Notebook: nanobody substitutions against a Rieske domain-containing protein

Target, Rieske domain-containing protein (Euarchontoglires): MTASYAAQPQIKHVRGFRPSMDPGISEQDDEKKYTSVCVGREEDIRKSERMTAVVHDREVVIFYHKGEYHAMDIRCYHSGGPLHLGEIEDFNGQSCIVCPWHKYKITLATGEGLYQSINPKDPSARPKWCSKGVKQRIHTVTVDNGNIYVTLSKEPFKCDSDFYATGEFKVIRSSS
Starting binder, a nanobody: EVQLVESGGGLVQAGGSLRLSCVASGIELDDGLTAWYRQPPGNERDWVATIQFDETTYADSVKGRFTVSRDNAKNTLYLQMNSLEPEDTATYYCWDLEENIWGQGTLVTVSS

Co-folded model of the target and the binder:
């Protein structure tokens, strides 16, 4: 059971969004999978503060947290755990989705995996929060006239979450 | 009340093996940073191994001989110690970062 809060009817443009027009990917069918898809209305997410969707055959989760929408691959980069069932918690001033399987912490804003480092000689010393870098692919969320749209990331780097978002893993049912 | 309880220590001959357990109550260990330390007689407490999520790191002196593992269903952390040497003689402690709490320790004595 997820917490709910009021959806705001607004147009949101995620900073850093740009059309990914790579001449090396010339087929129009490839470009169509990067067009925005309406996944629901803001009022639909109000109570749960999250929703799931299939956007051009890719399973995603959308979180509404602290007045912002965040979309990412639904399966955790580590072992494919169901992020839509996880809790959102703050670590080092960053909001993270915590995977329910192994508690991996993924920043909502950037898809980075967070972990702690300690000084082995002095465990009472303050631990450091560190990042493994971007591990979970983040997708663009736009809100227009109360409708929520998701545009899949076209960024050329590989994300570990891609493994669980494509190919054979998608035929595995998560009834557990 | 948060507690860590180590067990599995004892007397073993050099070259032998032991498995230590650290049973937690009042907290879940499955995603937190926890560590094994040891205190040789008359010496300071030394770091042995750390686990966070399913990722482990080891002190150079124990790499290849010791293995940390976790059983989520039992909320228990394990330390498998193989190829034990007299220098491994120590009281072994489990430590949890989040609560900053230590167990009472379990004594391992390795005879030559």
């Amino acid at each position: 059971m997820t917490a709910s809060y009021a959806a705001q009817p607004q147009i949101k443009h995620v900073r850093g969004f740009r059309p990914s027009m790579d001449p090396g990917i010339s087929e129009q069918d490839d470009e169509k999978k990067y067009t925005s898809v309406c996944v629901g209305r803001e009022e639909d997410i109000r109570k749960s503060e999250r929703m799931t969707a299939v956007v051009h055959d890719r399973e995603v989760v959308i979180f509404y947290h602290k007045g912002e929408y965040h979309a990412m691959d639904i399966r955790c980069y580590h072992s494919g755990g169901p992020l839509h069932l996880g809790e959102i918690e703050d670590f080092n001033g960053q909001s993270c989705i915590v995977c329910p399987w192994h508690k991996y912490k993924i920043t909502l804003a950037t898809g980075e995996g967070l972990y702690q480092s300690i000084n082995p000689k002095d465990p009472s010393a303050r631990p450091k929060w560190c990042s493994k870098g971007v591990k979970q692919r983040i997708h663009t969320v736009t809100v227009d006239n109360g409708n929520i749209y998701v545009t899949l990331s076209k960024e050329p780097f590989k994300c570990d979450s891609d493994f669980y978002a494509t190919g054979e893993f998608k035929v595995i049912r998560s009834s557990s | 009340e948060v507690q860590l309880v180590e067990s599995g220590g004892g007397l073993v001959q050099a070259g032998g093996s032991l498995r230590l357990s650290c049973v937690a109550s009042g907290i879940e260990l499955d995603d937190g940073l926890t560590a094994w330390y040891r205190q040789p007689p008359g010496n300071e407490r030394d770091w042995v191994a750390t686990i966070q999520f399913d990722e482990t790191t080891y002190a150079d002196s124990v790499k290849g001989r010791f293995t940390v593992s976790r059983d989520n269903a039992k909320n228990t952390l394990y330390l498998q110690m193989n190829s034990l040497e007299p220098e491994d003689t120590a009281t072994y402690y489990c430590w949890d970062l989040e609560e900053n709490i230590w167990g009472q320790g379990t004594l391992v004595t390795v005879s030559s």

Every structure and binding effect below is computed, not measured, and could be wrong. Residues are numbered sequentially along each chain.

1. Thr34→Asn in the binder is expected to raise affinity for the target. Position 34 lies in CDR1, and neither the old threonine nor the new asparagine makes a steady contact with the target. Both side chains are polar and uncharged, and the contacts offer no explanation for the gain. Asn34 joins the baseline.

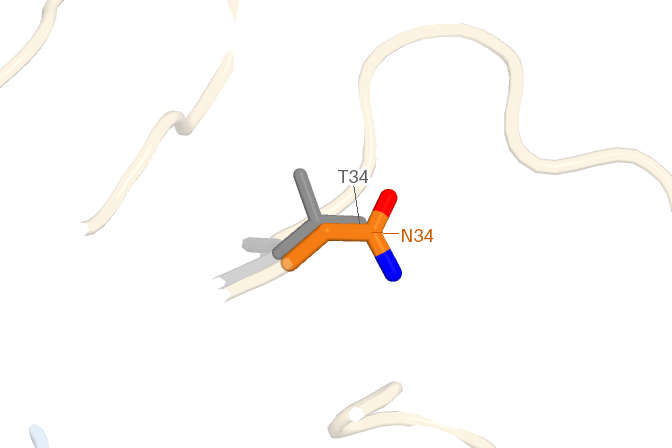
Close-up of Thr34→Asn, with the old side chain in gray and the new one in orange; no target residue (blue elsewhere) is close enough to be drawn. Dashes in these pictures mark polar contacts in a single prediction; only those that persist from model to model count as bonds in the text.

2. The predicted effect of Leu33→Lys together with Phe53→Tyr on binding, judged against the baseline, is a large reduction. In the baseline, Leu33 of CDR1 rests against the target's Gln116 and Ile118, while Phe53 of CDR2 covers the target's Lys103, Tyr104 and Tyr115. With both substitutions in place, the model finds no dependable placement for the binder, so there are no new contacts to read. A likely contributor is the lysine, which puts a positive charge where a greasy side chain met Ile118. The two changes come together, however, and their shares cannot be separated. The baseline keeps Leu33 and Phe53.

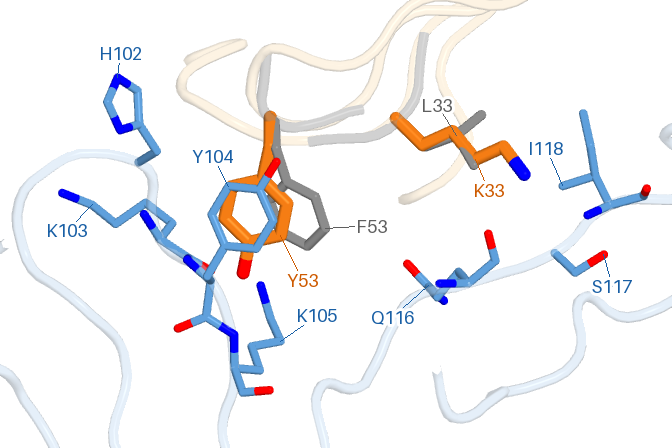
Close-up of Leu33→Lys and Phe53→Tyr, the variant laid onto the earlier design's pose, with target residues including Lys103, Tyr104, Gln116 and Ile118.

3. Trp95→Phe is likely, relative to the baseline, detrimental to binding the target. Trp95, in CDR3, touches the target's Ile118 and Pro123; Phe95 keeps Pro123 but loses Ile118. There is some compensation nearby: the binder's Tyr37 now also packs against Pro120, and its Asn100 hydrogen-bonds to Ser124. The predicted loss remains, perhaps because the smaller ring covers less nonpolar surface. Trp95 stays.

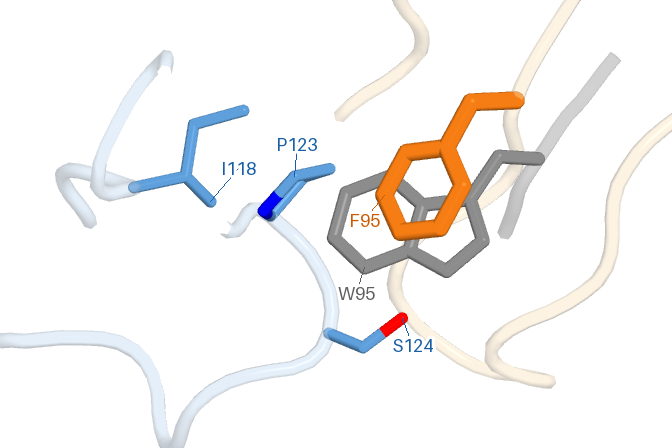
Close-up of Trp95→Phe, with target residues Ile118, Pro123 and Ser124.

4. Introduce Leu33→Met and what you get is a predicted decline in binding. Leu33 contacts the target's Gln116 and Ile118. Met33 holds on to Ile118, gives up Gln116 and reaches Ser117 and Pro120 instead. The binder also shifts on the target: Asp31 and Phe53 both lose Lys103, Gln52 no longer packs on Gln116, and Phe53 picks up Lys132. Methionine is nonpolar too, so greasiness alone does not seem to be enough here; the longer, more flexible chain may fit this spot less well. The variant is dropped.

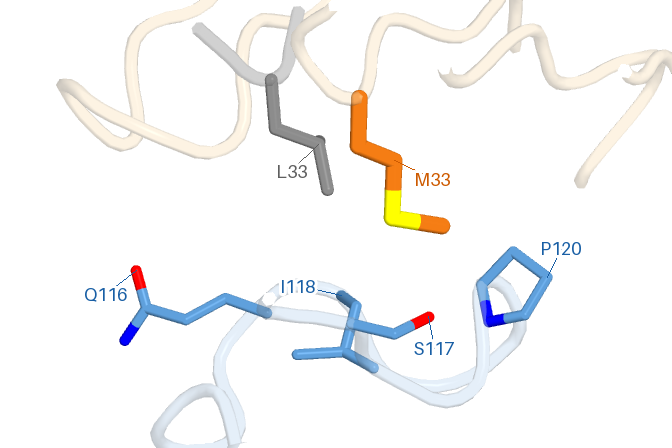
Close-up of Leu33→Met, with target residues Gln116, Ser117, Ile118 and Pro120.

5. Thr57→Ser with Leu97→Pro in the binder is expected to raise affinity for the target. Residue 57, in CDR2, has no steady target contact before or after. Residue 97, in CDR3, changes more: Leu97 lies against the target's Gln116, Ile118 and Pro127, and Pro97 keeps the last two. Around it, the binder's Leu33 gains Pro127 and Glu98 gains Gln116. One inference is that the compact, rigid proline lets its neighbors share this surface, though the pair does not show which substitution matters. Both Ser57 and Pro97 enter the baseline.

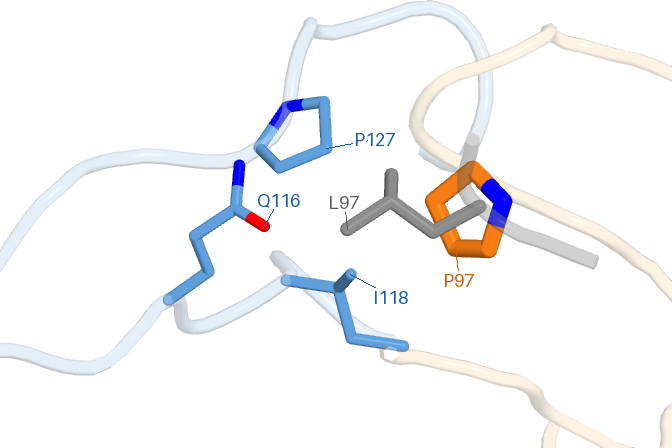
Close-up of Leu97→Pro, with target residues Gln116, Ile118 and Pro127.

6. The predicted effect of Asp54→Asn on binding, judged against the baseline, is a large reduction. Asp54, in CDR2, hydrogen-bonds to the target's His78 and Tyr104. Asn54 is nearly the same size, yet it keeps only a faint touch on either residue, and the neighboring Glu55 stops packing on Tyr104. What the substitution removes is chiefly the negative charge, which suggests that the charge helps hold these partners. Asp54 stays.

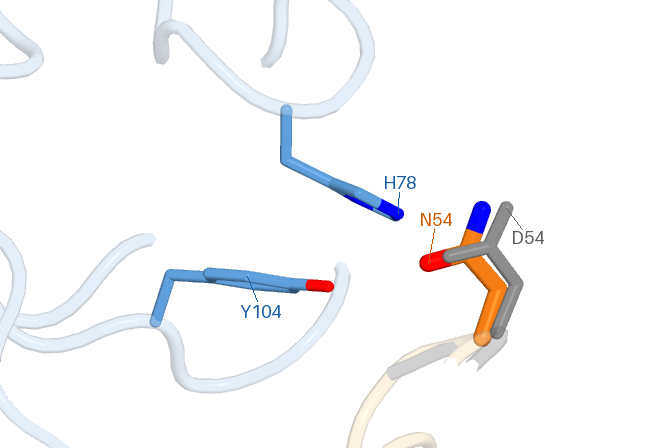
Close-up of Asp54→Asn, the old binder laid onto the new pose, with target residues His78 and Tyr104.

7. Leu33→Ile combined with Phe53→Gly is likely, relative to the baseline, strongly detrimental to binding the target. Leu33 now packs on the target's Gln116 and Pro127, and Phe53 still covers Lys103, Tyr104 and Tyr115. The double variant has no reliable predicted placement. Glycine removes the whole aromatic side chain at 53, a plausible cause, whereas isoleucine is a much milder change at 33. Even so, the pair cannot assign the blame. The baseline is unchanged.

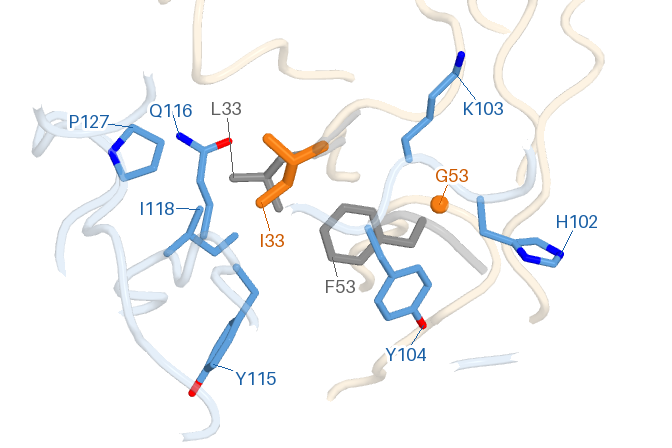
Close-up of Leu33→Ile and Phe53→Gly, with target residues including Lys103, Tyr104, Tyr115, Gln116 and Pro127.

8. Introduce Asp54→Phe and Glu55→Arg and what you get is a large predicted decline in binding. These CDR2 neighbors are both acidic in the baseline. Asp54 hydrogen-bonds to the target's His78 and Tyr104; Glu55 hydrogen-bonds to and packs on Tyr104, and forms a salt bridge with Lys132. After the change, the model no longer places the binder with any confidence. Two negative charges are gone, and the arginine would probably repel Lys132. Position 54 has already proved sensitive on its own, but the part played by Glu55 is not isolated. Both acids stay.

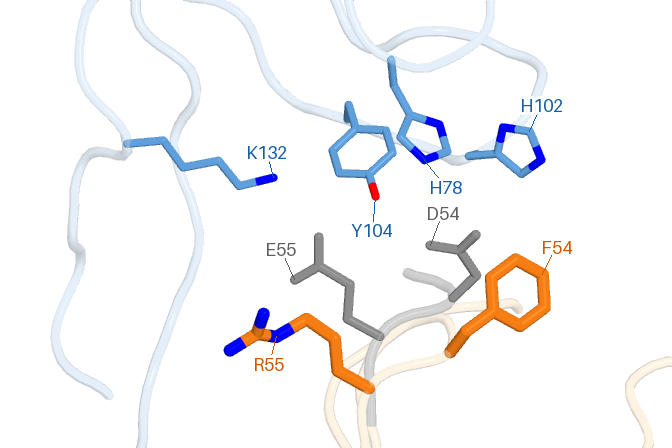
Close-up of Asp54→Phe and Glu55→Arg, with target residues His78, His102, Tyr104 and Lys132.

9. Pro97→Lys in the binder is expected to lower affinity for the target, and by a wide margin. Pro97 sits in CDR3 against the target's Ile118 and Pro127, two nonpolar residues. With Lys97 no trustworthy placement emerges. A long, charged side chain is probably a poor partner for that greasy patch. Pro97 is retained.

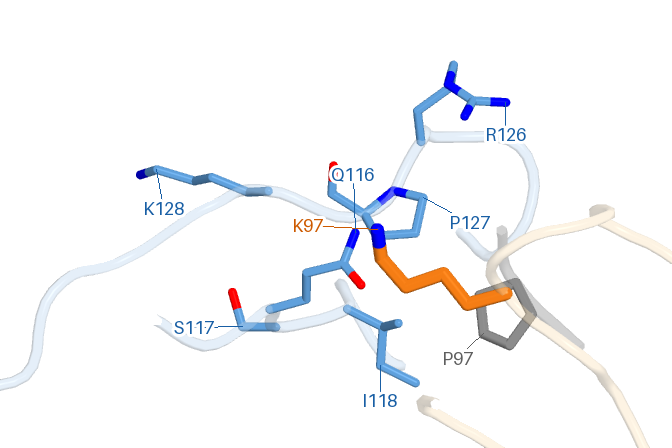
Close-up of Pro97→Lys, the variant laid onto the earlier design's pose, with target residues including Ile118, Arg126, Pro127 and Lys128.

10. The predicted effect of Trp95→Tyr on binding, judged against the baseline, is a reduction. Trp95 packs on the target's Ile118 and Pro123. Tyr95 keeps Pro123 and adds a hydrogen bond to that residue's backbone, but it loses Ile118, just as phenylalanine did. The binder's Tyr37 also loses its hydrogen bond to the backbone of Pro120. As before, the smaller aromatic side chain seems to cover too little, and the added polar contact does not make up for it. Trp95 stays.

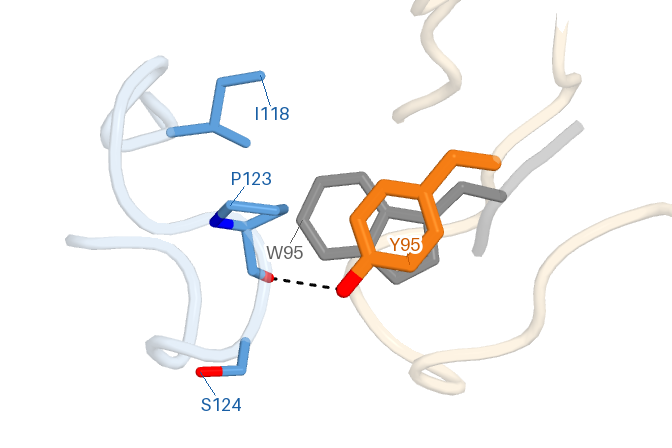
Close-up of Trp95→Tyr, with target residues Ile118, Pro123 and Ser124.

11. Phe53→Gln is likely, relative to the baseline, detrimental to binding the target. Phe53 packs on the target's Lys103, Tyr104 and Tyr115. Gln53 keeps Tyr104, adds His102 and hydrogen-bonds to the backbone of Lys103, but gives up Tyr115. Here position 53 is changed alone, and the likely cost is the aromatic ring, which a polar chain does not replace. The baseline keeps Phe53.

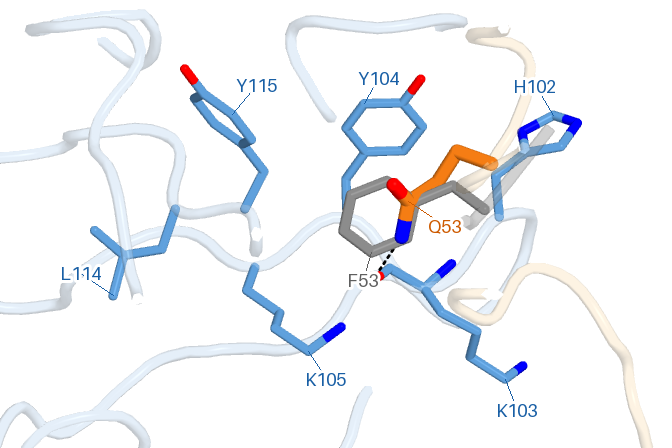
Close-up of Phe53→Gln, with target residues including His102, Lys103, Tyr104 and Tyr115.

12. Introduce Asp31→Gly and what you get is a predicted improvement in binding. Asp31, in CDR1, packs on the target's His102 and Lys103. Gly31, with no side chain to offer, only grazes these two and Lys105. Next door, the binder's Asp30 gains a salt bridge with Lys103. The improvement may come from this neighbor pairing its charge with the lysine once residue 31 is out of the way. Gly31 is carried forward.

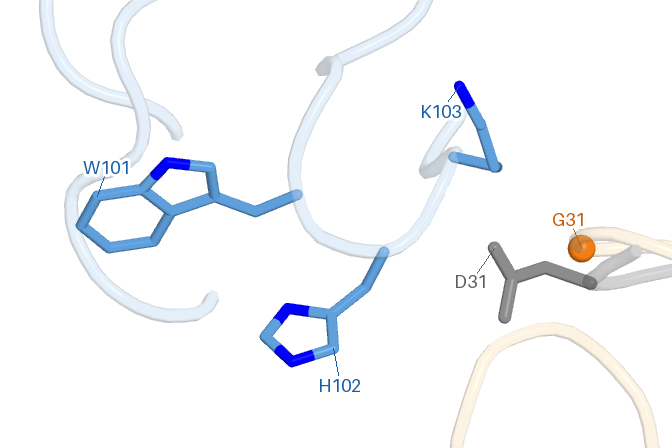
Close-up of Asp31→Gly, with target residues Trp101, His102 and Lys103.

13. Pro97→Leu in the binder is expected to lower affinity for the target. Pro97 touches the target's Ile118 and Pro127; Leu97 touches both and Gln116 as well. More contact therefore comes with a worse prediction, and the contacts do not explain why, though proline's rigidity could matter. Because Ser57 stays in place, this result suggests that proline contributed to the earlier paired gain. Pro97 stays.

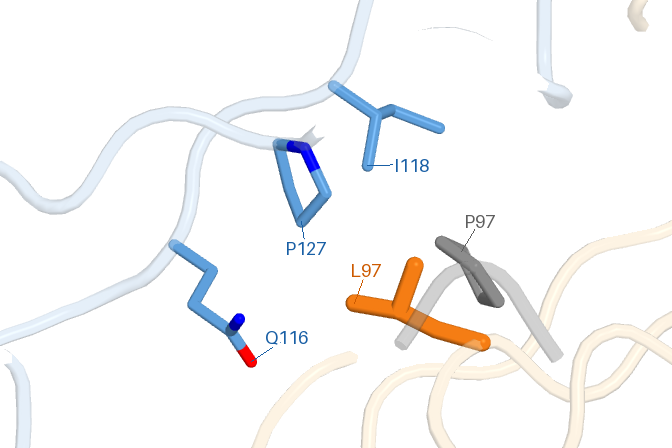
Close-up of Pro97→Leu, with target residues Gln116, Ile118 and Pro127.

14. The predicted effect of Gln52→Lys on binding, judged against the baseline, is a large reduction. Gln52, in CDR2, packs on the target's Tyr115 and hydrogen-bonds to the backbone of Gln116. Lys52 leaves the binder without a convincing placement. The new positive charge is probably unwelcome on a target surface that already presents several lysines. Gln52 stays.

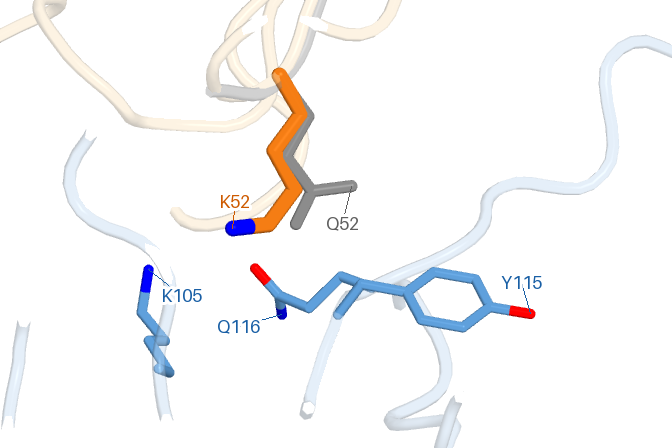
Close-up of Gln52→Lys, the variant laid onto the earlier design's pose, with target residues Lys105, Tyr115 and Gln116.

15. Asp54→Gly is likely, relative to the baseline, strongly detrimental to binding the target. Asp54 hydrogen-bonds to the target's His78 and Tyr104 and packs on His102. Gly54 retains only a slight touch on Tyr104, and the salt bridge between the binder's Asp30 and Lys103 disappears too. Glycine has neither the charge nor the side chain to replace what is lost. Asp54 stays.

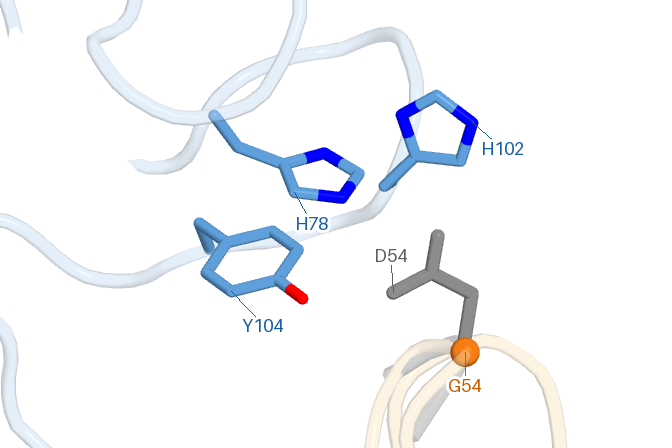
Close-up of Asp54→Gly, with target residues His78, His102 and Tyr104.

The overall best is the baseline left standing after these variants: the starting binder with Asp31→Gly, Thr34→Asn, Thr57→Ser and Leu97→Pro. It is predicted to bind far better than the start, with a confidently modelled interface.

Final binder: EVQLVESGGGLVQAGGSLRLSCVASGIELDGGLNAWYRQPPGNERDWVATIQFDETSYADSVKGRFTVSRDNAKNTLYLQMNSLEPEDTATYYCWDPEENIWGQGTLVTVSS

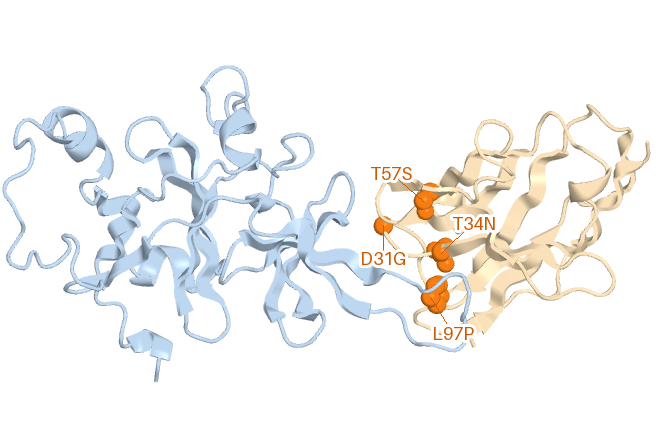
The whole final complex, target in pale blue and binder in pale orange, with the side chains that differ from the start shown as orange spheres.

What this target wants from a binder

The predictions favor an acidic, partly aromatic CDR2. Position 54 wants aspartate, facing His78 and Tyr104: asparagine and glycine each cost a great deal alone. Glu55 pairs with Lys132 and looks worth keeping, though it was changed only alongside residue 54. Position 53 favors phenylalanine over glutamine; tyrosine and glycine failed only in company. Position 52 favors neutral glutamine over lysine.

Around Ile118, Pro123 and Pro127, the predictions favor nonpolar side chains of particular shapes: tryptophan at 95 over smaller aromatics, proline at 97 over leucine and especially lysine, and leucine at 33 over methionine. In CDR1, glycine at 31 is favored, with Asp30 left to meet Lys103. Asn34 helps for reasons the contacts do not show, and the share of Ser57 is unknown. Above all, the predictions advise against adding positive charge at this lysine-bearing surface, and against counting contacts as a guide to binding.